# Side-chain swaps in a nanobody against a putative phosphatase/kinase

Target, a putative phosphatase/kinase: MTASTKFVPSRSTVGFWSQIGVPPRGRKLHEAIEAGFDYATYQKLANVTGIEKKELARITNIKSATLSRRAKDGKFSSEESDRLYRYAEVYNASLRLFEDDELKAFQWMHNPVKALGYVAPSDMLKTSAETEEVLSVIGRLEHGVFN

Starting nanobody (VHH): QVQLQESGGGLVQPGSSLRLSCAASGFTFGDYFMHWVRQAPGKGPEWVSIISSISGSTNYATSVKGRFSISRDNPSKTLYLQMNSLRPEDSAVYYCARGKITGLTDDGVYYYIDYRGQGTQVTVSS

Backbone model:
Amino acid sequence: MTASTKFVPSRSTVGFWSQIGVPPRGRKLHEAIEAGFDYATYQKLANVTGIEKKELARITNIKSATLSRRAKDGKFSSEESDRLYRYAEVYNASLRLFEDDELKAFQWMHNPVKALGYVAPSDMLKTSAETEEVLSVIGRLEHGVFN
Amino acid sequence: QVQLQESGGGLVQPGSSLRLSCAASGFTFGDYFMHWVRQAPGKGPEWVSIISSISGSTNYATSVKGRFSISRDNPSKTLYLQMNSLRPEDSAVYYCARGKITGLTDDGVYYYIDYRGQGTQVTVSS
């Protein structure tokens, strides 16, 4: 047995993306977002992050009636899928910040954060600019830049 | 169909230990956060503990911290609750539960249970 070909990846971002059925970065991710994520992707994201399905919909601005229709017809719009991807991206980054402690990552994401002006990271996902700000804060916190 | 079956309850004296088990079937167990919830007669449900799906990170109600330990074995699809230093106020029906959270603070969890088992009775009395 060679250790190099099947060495278990530890806490990599590839493992998270595979678990929710989303391609890692690149052309396939673009194509998946434009085609729309299926409802199974939404379910897996809620399952692996622990977030309640209606709460995930609220955070990603997916109305309750729309969520019900997607559960039946299987696909989200491109815009909905992009917002789901932004949540997943920030969650995955927060896992790195908290050394894969899912409960601490959840707590950080869903409660006010001083470095963001006392806004929850989960409330900063409606635009790409807000999402980039959250990711920038995570990066600074990971590398020891206080506040 | 989702099934959760608890076992390991019983009648014990204060200070004793018990280990509860929960056998899960009908879903991909390793993909889900799992909870223990308990309910004493005439009272509402009380959340006891949570364990995450991937890392196995845990949290507990303040009333059981330091005495109870939640664990899981994903290959055997089994959830556990080790209960040490049992007190009369721990007497309840204990439910294994699959669920999600809507909030998490230092003081507890806000949760939504989509499935639970039939429960196992724990009675702590002298």

The site centered on two stretches of target helix and loop, K44 to E52 and D101 to N111, with F16 and Q19 alongside. It mixed acidic residues (E52, D101, E102) with hydrophobic ones (V48, L103, F106). In the starting design, the binder's CDR1 lay against target N47, T49 and G50, CDR2 gathered around target E102, and CDR3 reached from target E52 to N111.

None of these binders was made or tested, and all structures and binding effects are computed. Residues are numbered sequentially along each chain, not by an antibody scheme.

## Y112R

The CDR3 swap Y112R was predicted to bind much more tightly than the starting design. Tyrosine had rested against target E52, whereas arginine formed a salt bridge with it, probably a better match for that carboxylate. CDR1 gained contacts too: binder D31 paired with target K44, and both D31 and the G30 backbone hydrogen-bonded to target Q19. Binder S57 and K100 lost some contacts. This variant became the best design so far.

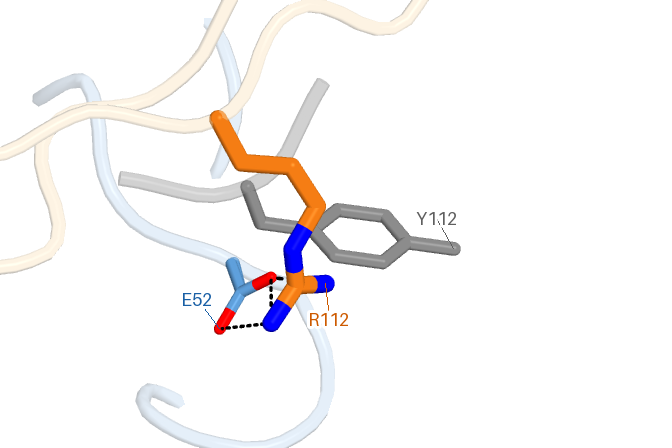
Y112R beside target E52, with the old side chain in gray, the new one in orange and the target in blue. Throughout, dashed lines are the polar contacts of just the one model drawn; the text follows the consensus of the predictions, so the two can differ.

## F33Y

Computed binding went down sharply with F33Y in CDR1, and the swap was dropped. Both rings lay against target T49, G50 and L103, so the contacts did not explain the loss. The added hydroxyl may have been costly to bury without a hydrogen-bond partner.

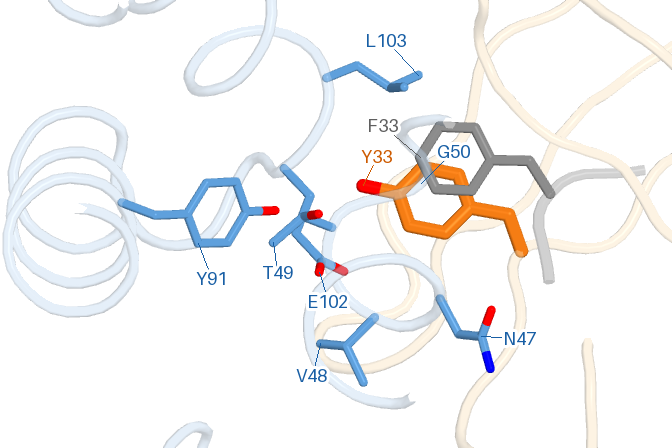
F33Y among target residues including T49, G50 and L103.

## I101L/T102H

The CDR3 variant I101L/T102H was predicted to bind far worse and was set aside. Binder I101 had touched target F106 and made a backbone-to-backbone hydrogen bond with target G50, while binder T102 only grazed target E52. The variant could not be placed reliably on the target, leaving its contacts unknown and neither swap individually to blame.

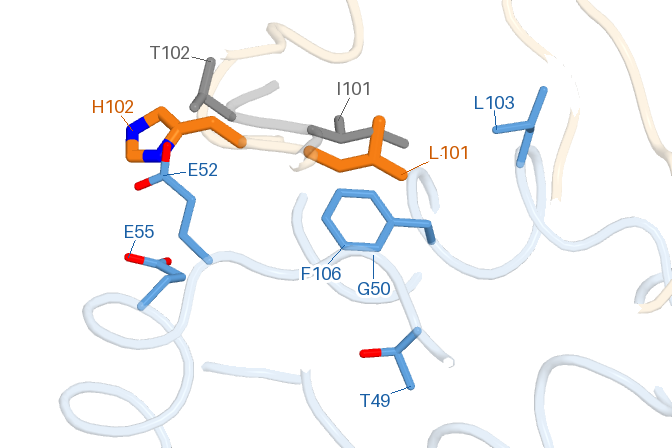
I101L/T102H with nearby target residues including G50, E52 and F106.

## S57G

S57G in CDR2 was expected to reduce affinity greatly and was not kept. Serine had sat against target D101 and hydrogen-bonded to the backbone of target E102 and L103. No trustworthy complex emerged for the variant. Glycine removes the side chain and frees the backbone, so lost contact or a looser loop might have been responsible.

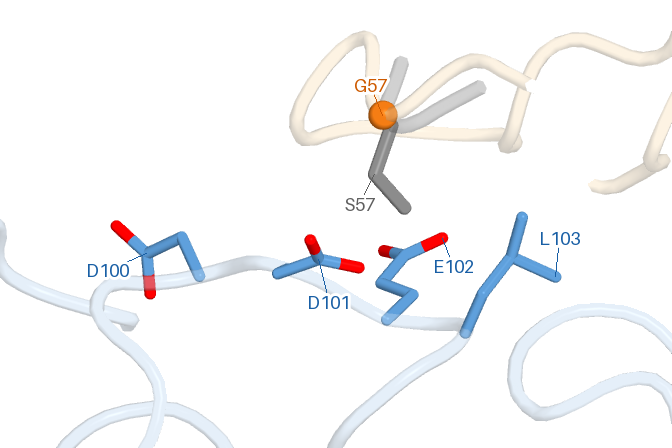
S57G next to target D100, D101, E102 and L103.

## S52D/S55E

Together, S52D/S55E in CDR2 were predicted to be very damaging, so both serines stayed. Each had hydrogen-bonded to target E102, and S55 also to the backbone of target D100. The variant's binding position was uncertain, but placing carboxylates beside this acidic stretch would plausibly replace hydrogen bonds with repulsion.

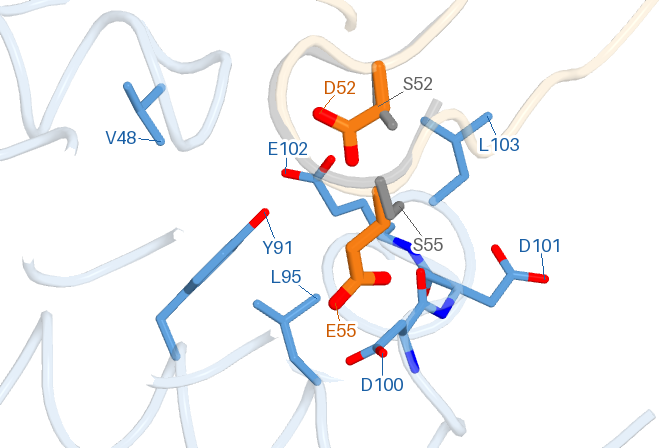
S52D/S55E laid onto the earlier design's pose, near target D100, D101 and E102.

## L104I

The L104I variant was predicted to bind more weakly and was dropped. Like leucine at this CDR3 position, isoleucine contacted target L103, F106 and Q107 and made a backbone hydrogen bond to target N111. The unchanged contacts offered no explanation, although branching nearer the backbone may have fitted the surface less well.

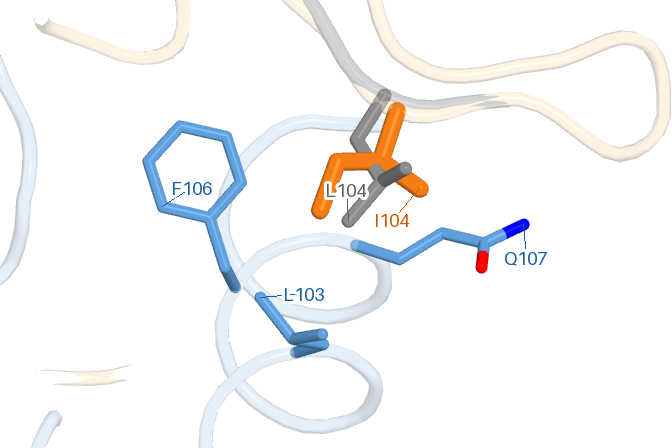
L104I against target L103, F106 and Q107.

## T102V/L104W

With T102V/L104W in CDR3, computed binding went down steeply, and neither swap was kept. Valine made fuller contact with target E52 than threonine had. Tryptophan still touched target F106 but traded target L103, Q107 and N111 for E55 and H110, and binder D106 lost its hydrogen bond to target Q107. The indole may have been too large for leucine's place, though its effect was not isolated.

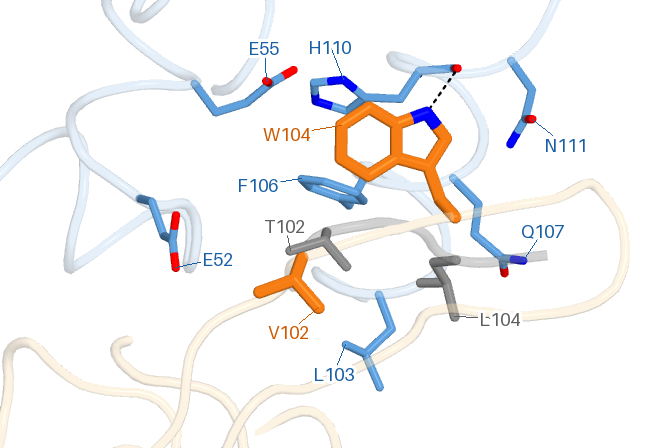
T102V/L104W with target residues including E52, E55, F106 and H110.

## Y32F/I54L

Y32F/I54L was expected to enhance affinity and joined Y112R in the best design so far. In CDR1, phenylalanine stayed against target N47 without tyrosine's hydrogen bond. In CDR2, leucine retained isoleucine's contacts with target F16, V48 and E102 and also reached Q19. Nearby, binder S53 and S57 gained hydrogen bonds to target E102 and D101, respectively, while binder G30 lost its bond to target Q19. A better-seated CDR2 was one possible cause, but the credit could not be divided between the swaps.

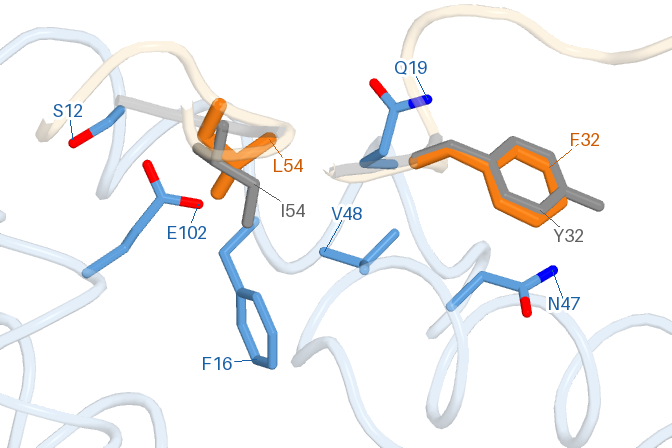
Y32F/I54L with target residues including F16, Q19, N47 and V48.

## I50Y/S53D

The CDR2 pair I50Y/S53D was predicted to bind much more weakly and was discarded. Binder I50 had leaned on target L103, and binder S53 had hydrogen-bonded to target E102 and the V48 backbone. The new complex was too uncertain to interpret. Crowding by tyrosine and repulsion between aspartate and target E102 were both possible.

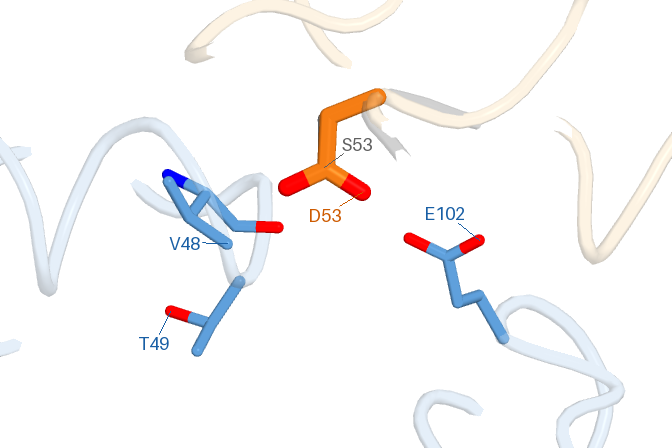
S53D, with the variant laid onto the earlier design's pose, near target V48, T49 and E102.

## G30H

G30H in CDR1 was predicted to be damaging, and glycine stayed. Glycine had only brushed target Q19, whereas histidine lay against it and made a backbone hydrogen bond to it. These gains did not account for the result; perhaps the loop favored a backbone shape that glycine adopts more easily.

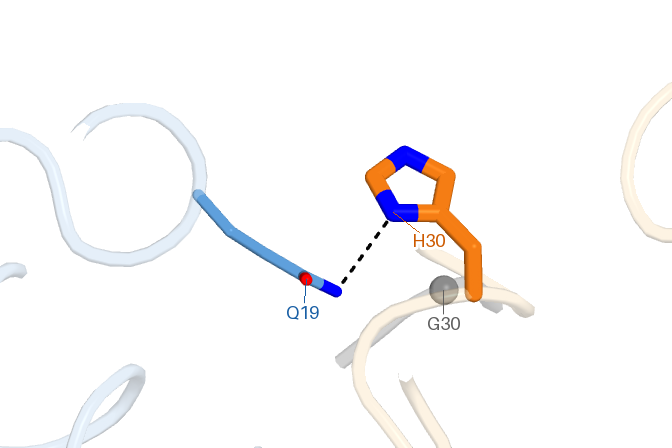
G30H beside target Q19.

## L104P

L104P was expected to reduce affinity severely and was rejected. Proline touched target H110 but gave up leucine's contacts with target L103, F106 and Q107 and the backbone bond to N111. Binder D106 also lost its bond to target Q107. The short, rigid ring probably reshaped CDR3 and left the hydrophobic patch poorly covered.

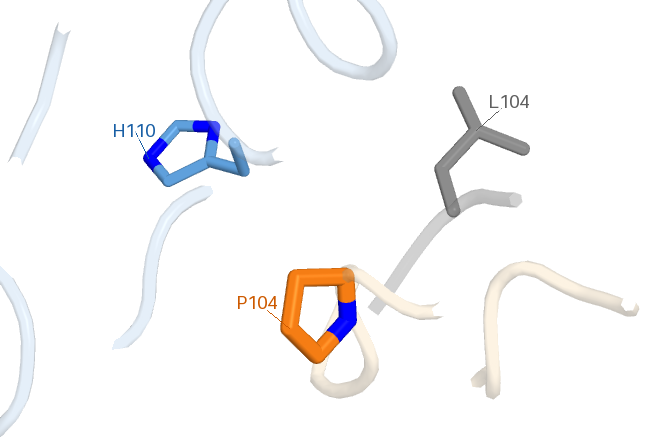
L104P near target H110, with the old binder laid onto the new pose.

## K100P

K100P in CDR3 was predicted to be advantageous and was carried forward with Y32F/I54L/Y112R. Lysine had hydrogen-bonded to target N47 and run along target G50, I51 and E52, while proline touched only E52. The contacts therefore did not explain the improvement. Proline may have steadied the loop in a shape suited to the site, a benefit that would depend on where in the loop it sat.

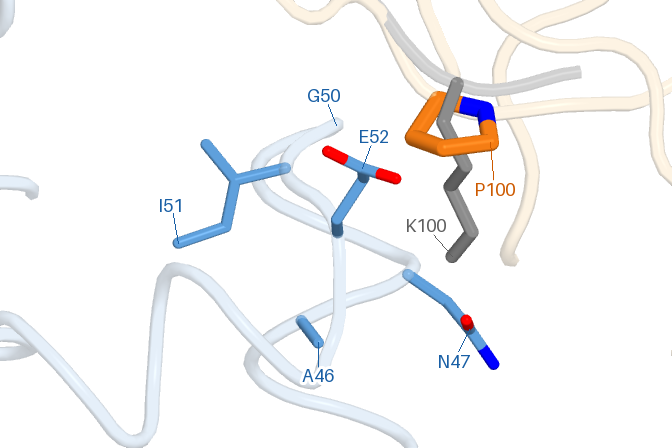
K100P alongside target A46, N47, G50, I51 and E52.

## S57K

S57K was predicted to be tolerated, with no clear advantage, so it was not adopted. Lysine kept serine's contact with target D101 and L103 but lost the hydrogen bonds to the target backbone. Its positive charge near the acidic stretch may have compensated, although no salt bridge appeared.

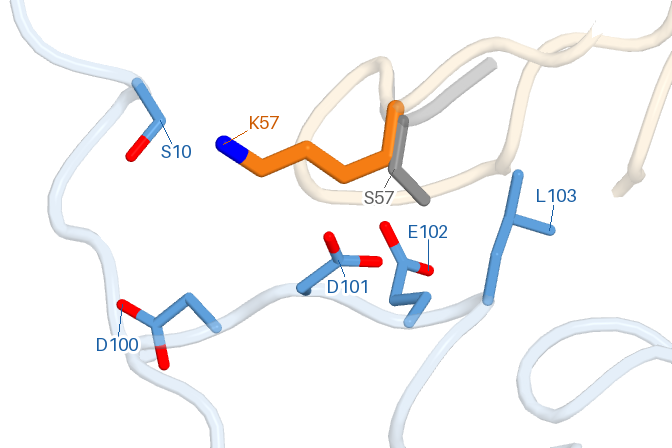
S57K near target residues including D100, D101, E102 and L103.

## L54D

The L54D variant was predicted to bind worse, and leucine remained. Aspartate left target F16, Q19 and V48, touched target R11 and brought its negative charge close to target E102. Binder residues 53 to 55 all lost their hydrogen bonds to that glutamate. Lost hydrophobic contact and charge repulsion probably both contributed.

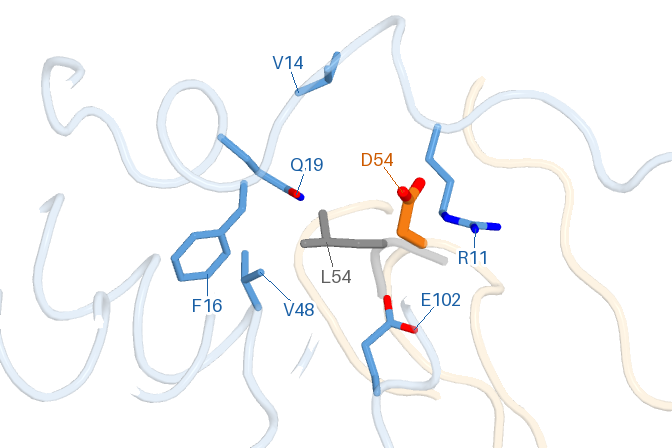
L54D among target residues including R11, F16, V48 and E102.

## S53D/D106Q

Computed binding went far down for S53D/D106Q, which was not kept. In CDR2, aspartate still touched target V48 but faced target E102 with a like charge in place of serine's hydrogen bonds. In CDR3, glutamine only skimmed target Q107, to which D106 had hydrogen-bonded. The binder shifted, and its L54 came away from target F16, Q19 and V48. Repulsion was a plausible cause, but neither swap was tried alone.

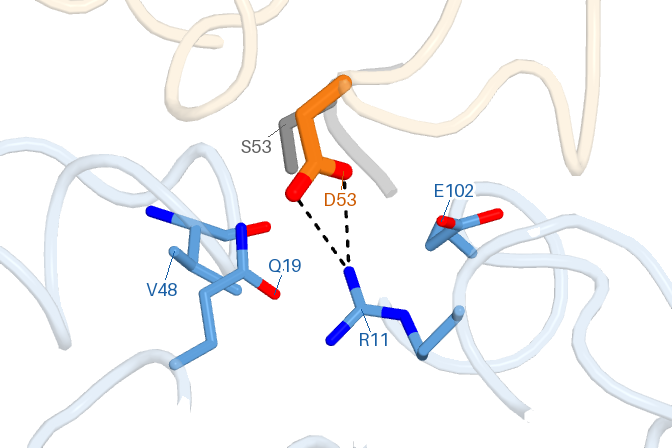
S53D with target R11, Q19, V48 and E102.

## S55Y

S55Y in CDR2 left computed binding about level and was not carried forward. Tyrosine preserved the backbone hydrogen bond to target E102 and added contact with target D100 and E102, while the binder's L54 no longer rested against E102. The position seemed to have room for a neutral ring without gaining from it.

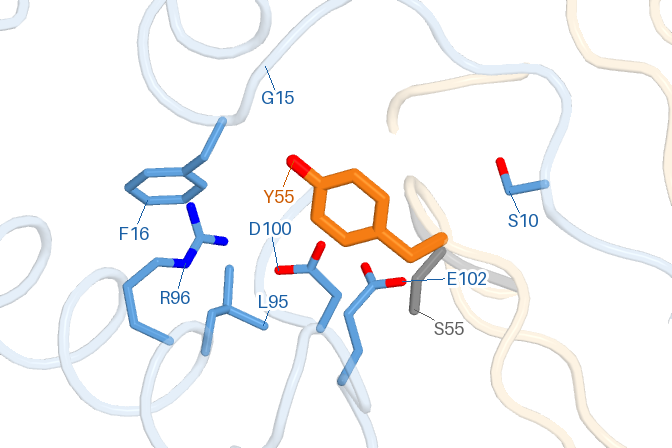
S55Y with target residues including F16, D100 and E102.

## S53A

The S53A variant was predicted to bind about as well as the best design so far, which kept serine. Alanine lost the hydroxyl's hydrogen bonds to target E102 and the V48 backbone, yet still touched V48 and bonded to E102 through its own backbone. This suggested that the hydroxyl was dispensable, and that its loss alone did not explain the variants containing S53D.

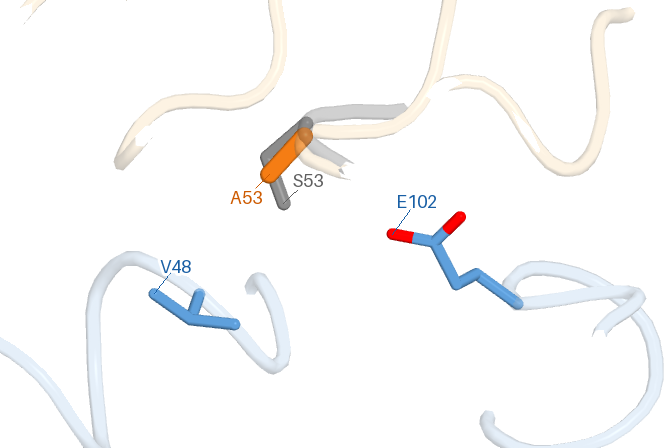
S53A beside target V48 and E102.

## S57M

S57M was predicted to be highly damaging and was dropped. Like lysine, methionine contacted target D101 and L103 without serine's bonds to the target backbone, and here binder I50 also lost touch with target L103. Taken with glycine and lysine, this suggested that position 57 needed either serine's hydrogen bonding or a positive charge to make up for it.

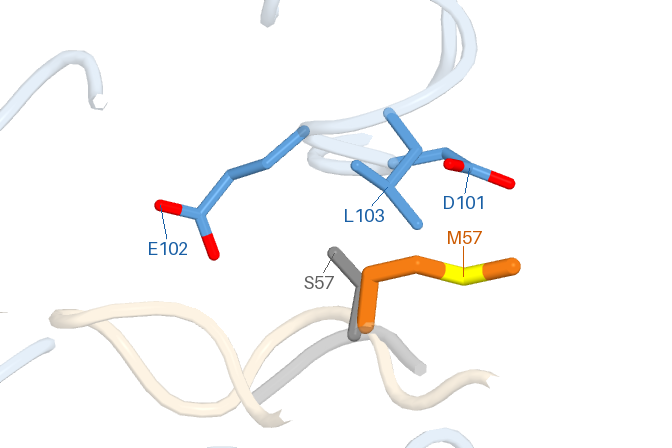
S57M next to target D101, E102 and L103.

## Final design: Y32F/I54L/K100P/Y112R

The best design overall carried Y32F/I54L/K100P/Y112R. It was predicted to bind much more tightly than the starting nanobody, and its interface was modelled with confidence.

Final sequence: QVQLQESGGGLVQPGSSLRLSCAASGFTFGDFFMHWVRQAPGKGPEWVSIISSLSGSTNYATSVKGRFSISRDNPSKTLYLQMNSLRPEDSAVYYCARGPITGLTDDGVYYRIDYRGQGTQVTVSS

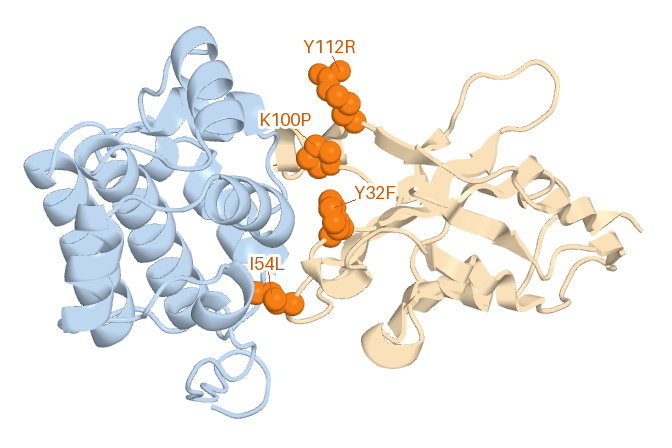
The final complex, with the target in pale blue, the binder in pale orange and the Y32F/I54L/K100P/Y112R side chains as orange spheres.

## What this target wants from a binder

The predictions favored a binder that suited the site's negative charge. The clearest gain came from arginine at binder position 112, opposite target E52. Around target E102, they favored an uncharged CDR2 segment offering hydrogen bonds from S52 and the backbone of residues 53 to 55. Binder position 53 tolerated alanine and 55 tolerated tyrosine, while 57 accepted serine or lysine but not glycine or methionine.

For the hydrophobic contacts, the predictions favored particular shapes: binder F33 against target T49, G50 and L103, and binder L104 against target L103, F106 and Q107. Even close relatives fared worse at these positions. Leucine at binder 54, over target F16 and V48, was favored together with phenylalanine at 32. Binder I50, I101 and D106 also contributed contacts but were changed only in paired swaps, so their individual needs remained open. In the binder's loops, glycine was preferred to histidine at 30, and proline was favored at 100 but strongly disfavored at 104.

The main thing to avoid was acid in binder positions 52 to 55. Every variant that placed aspartate or glutamate there, alone or with another swap, was predicted to bind worse.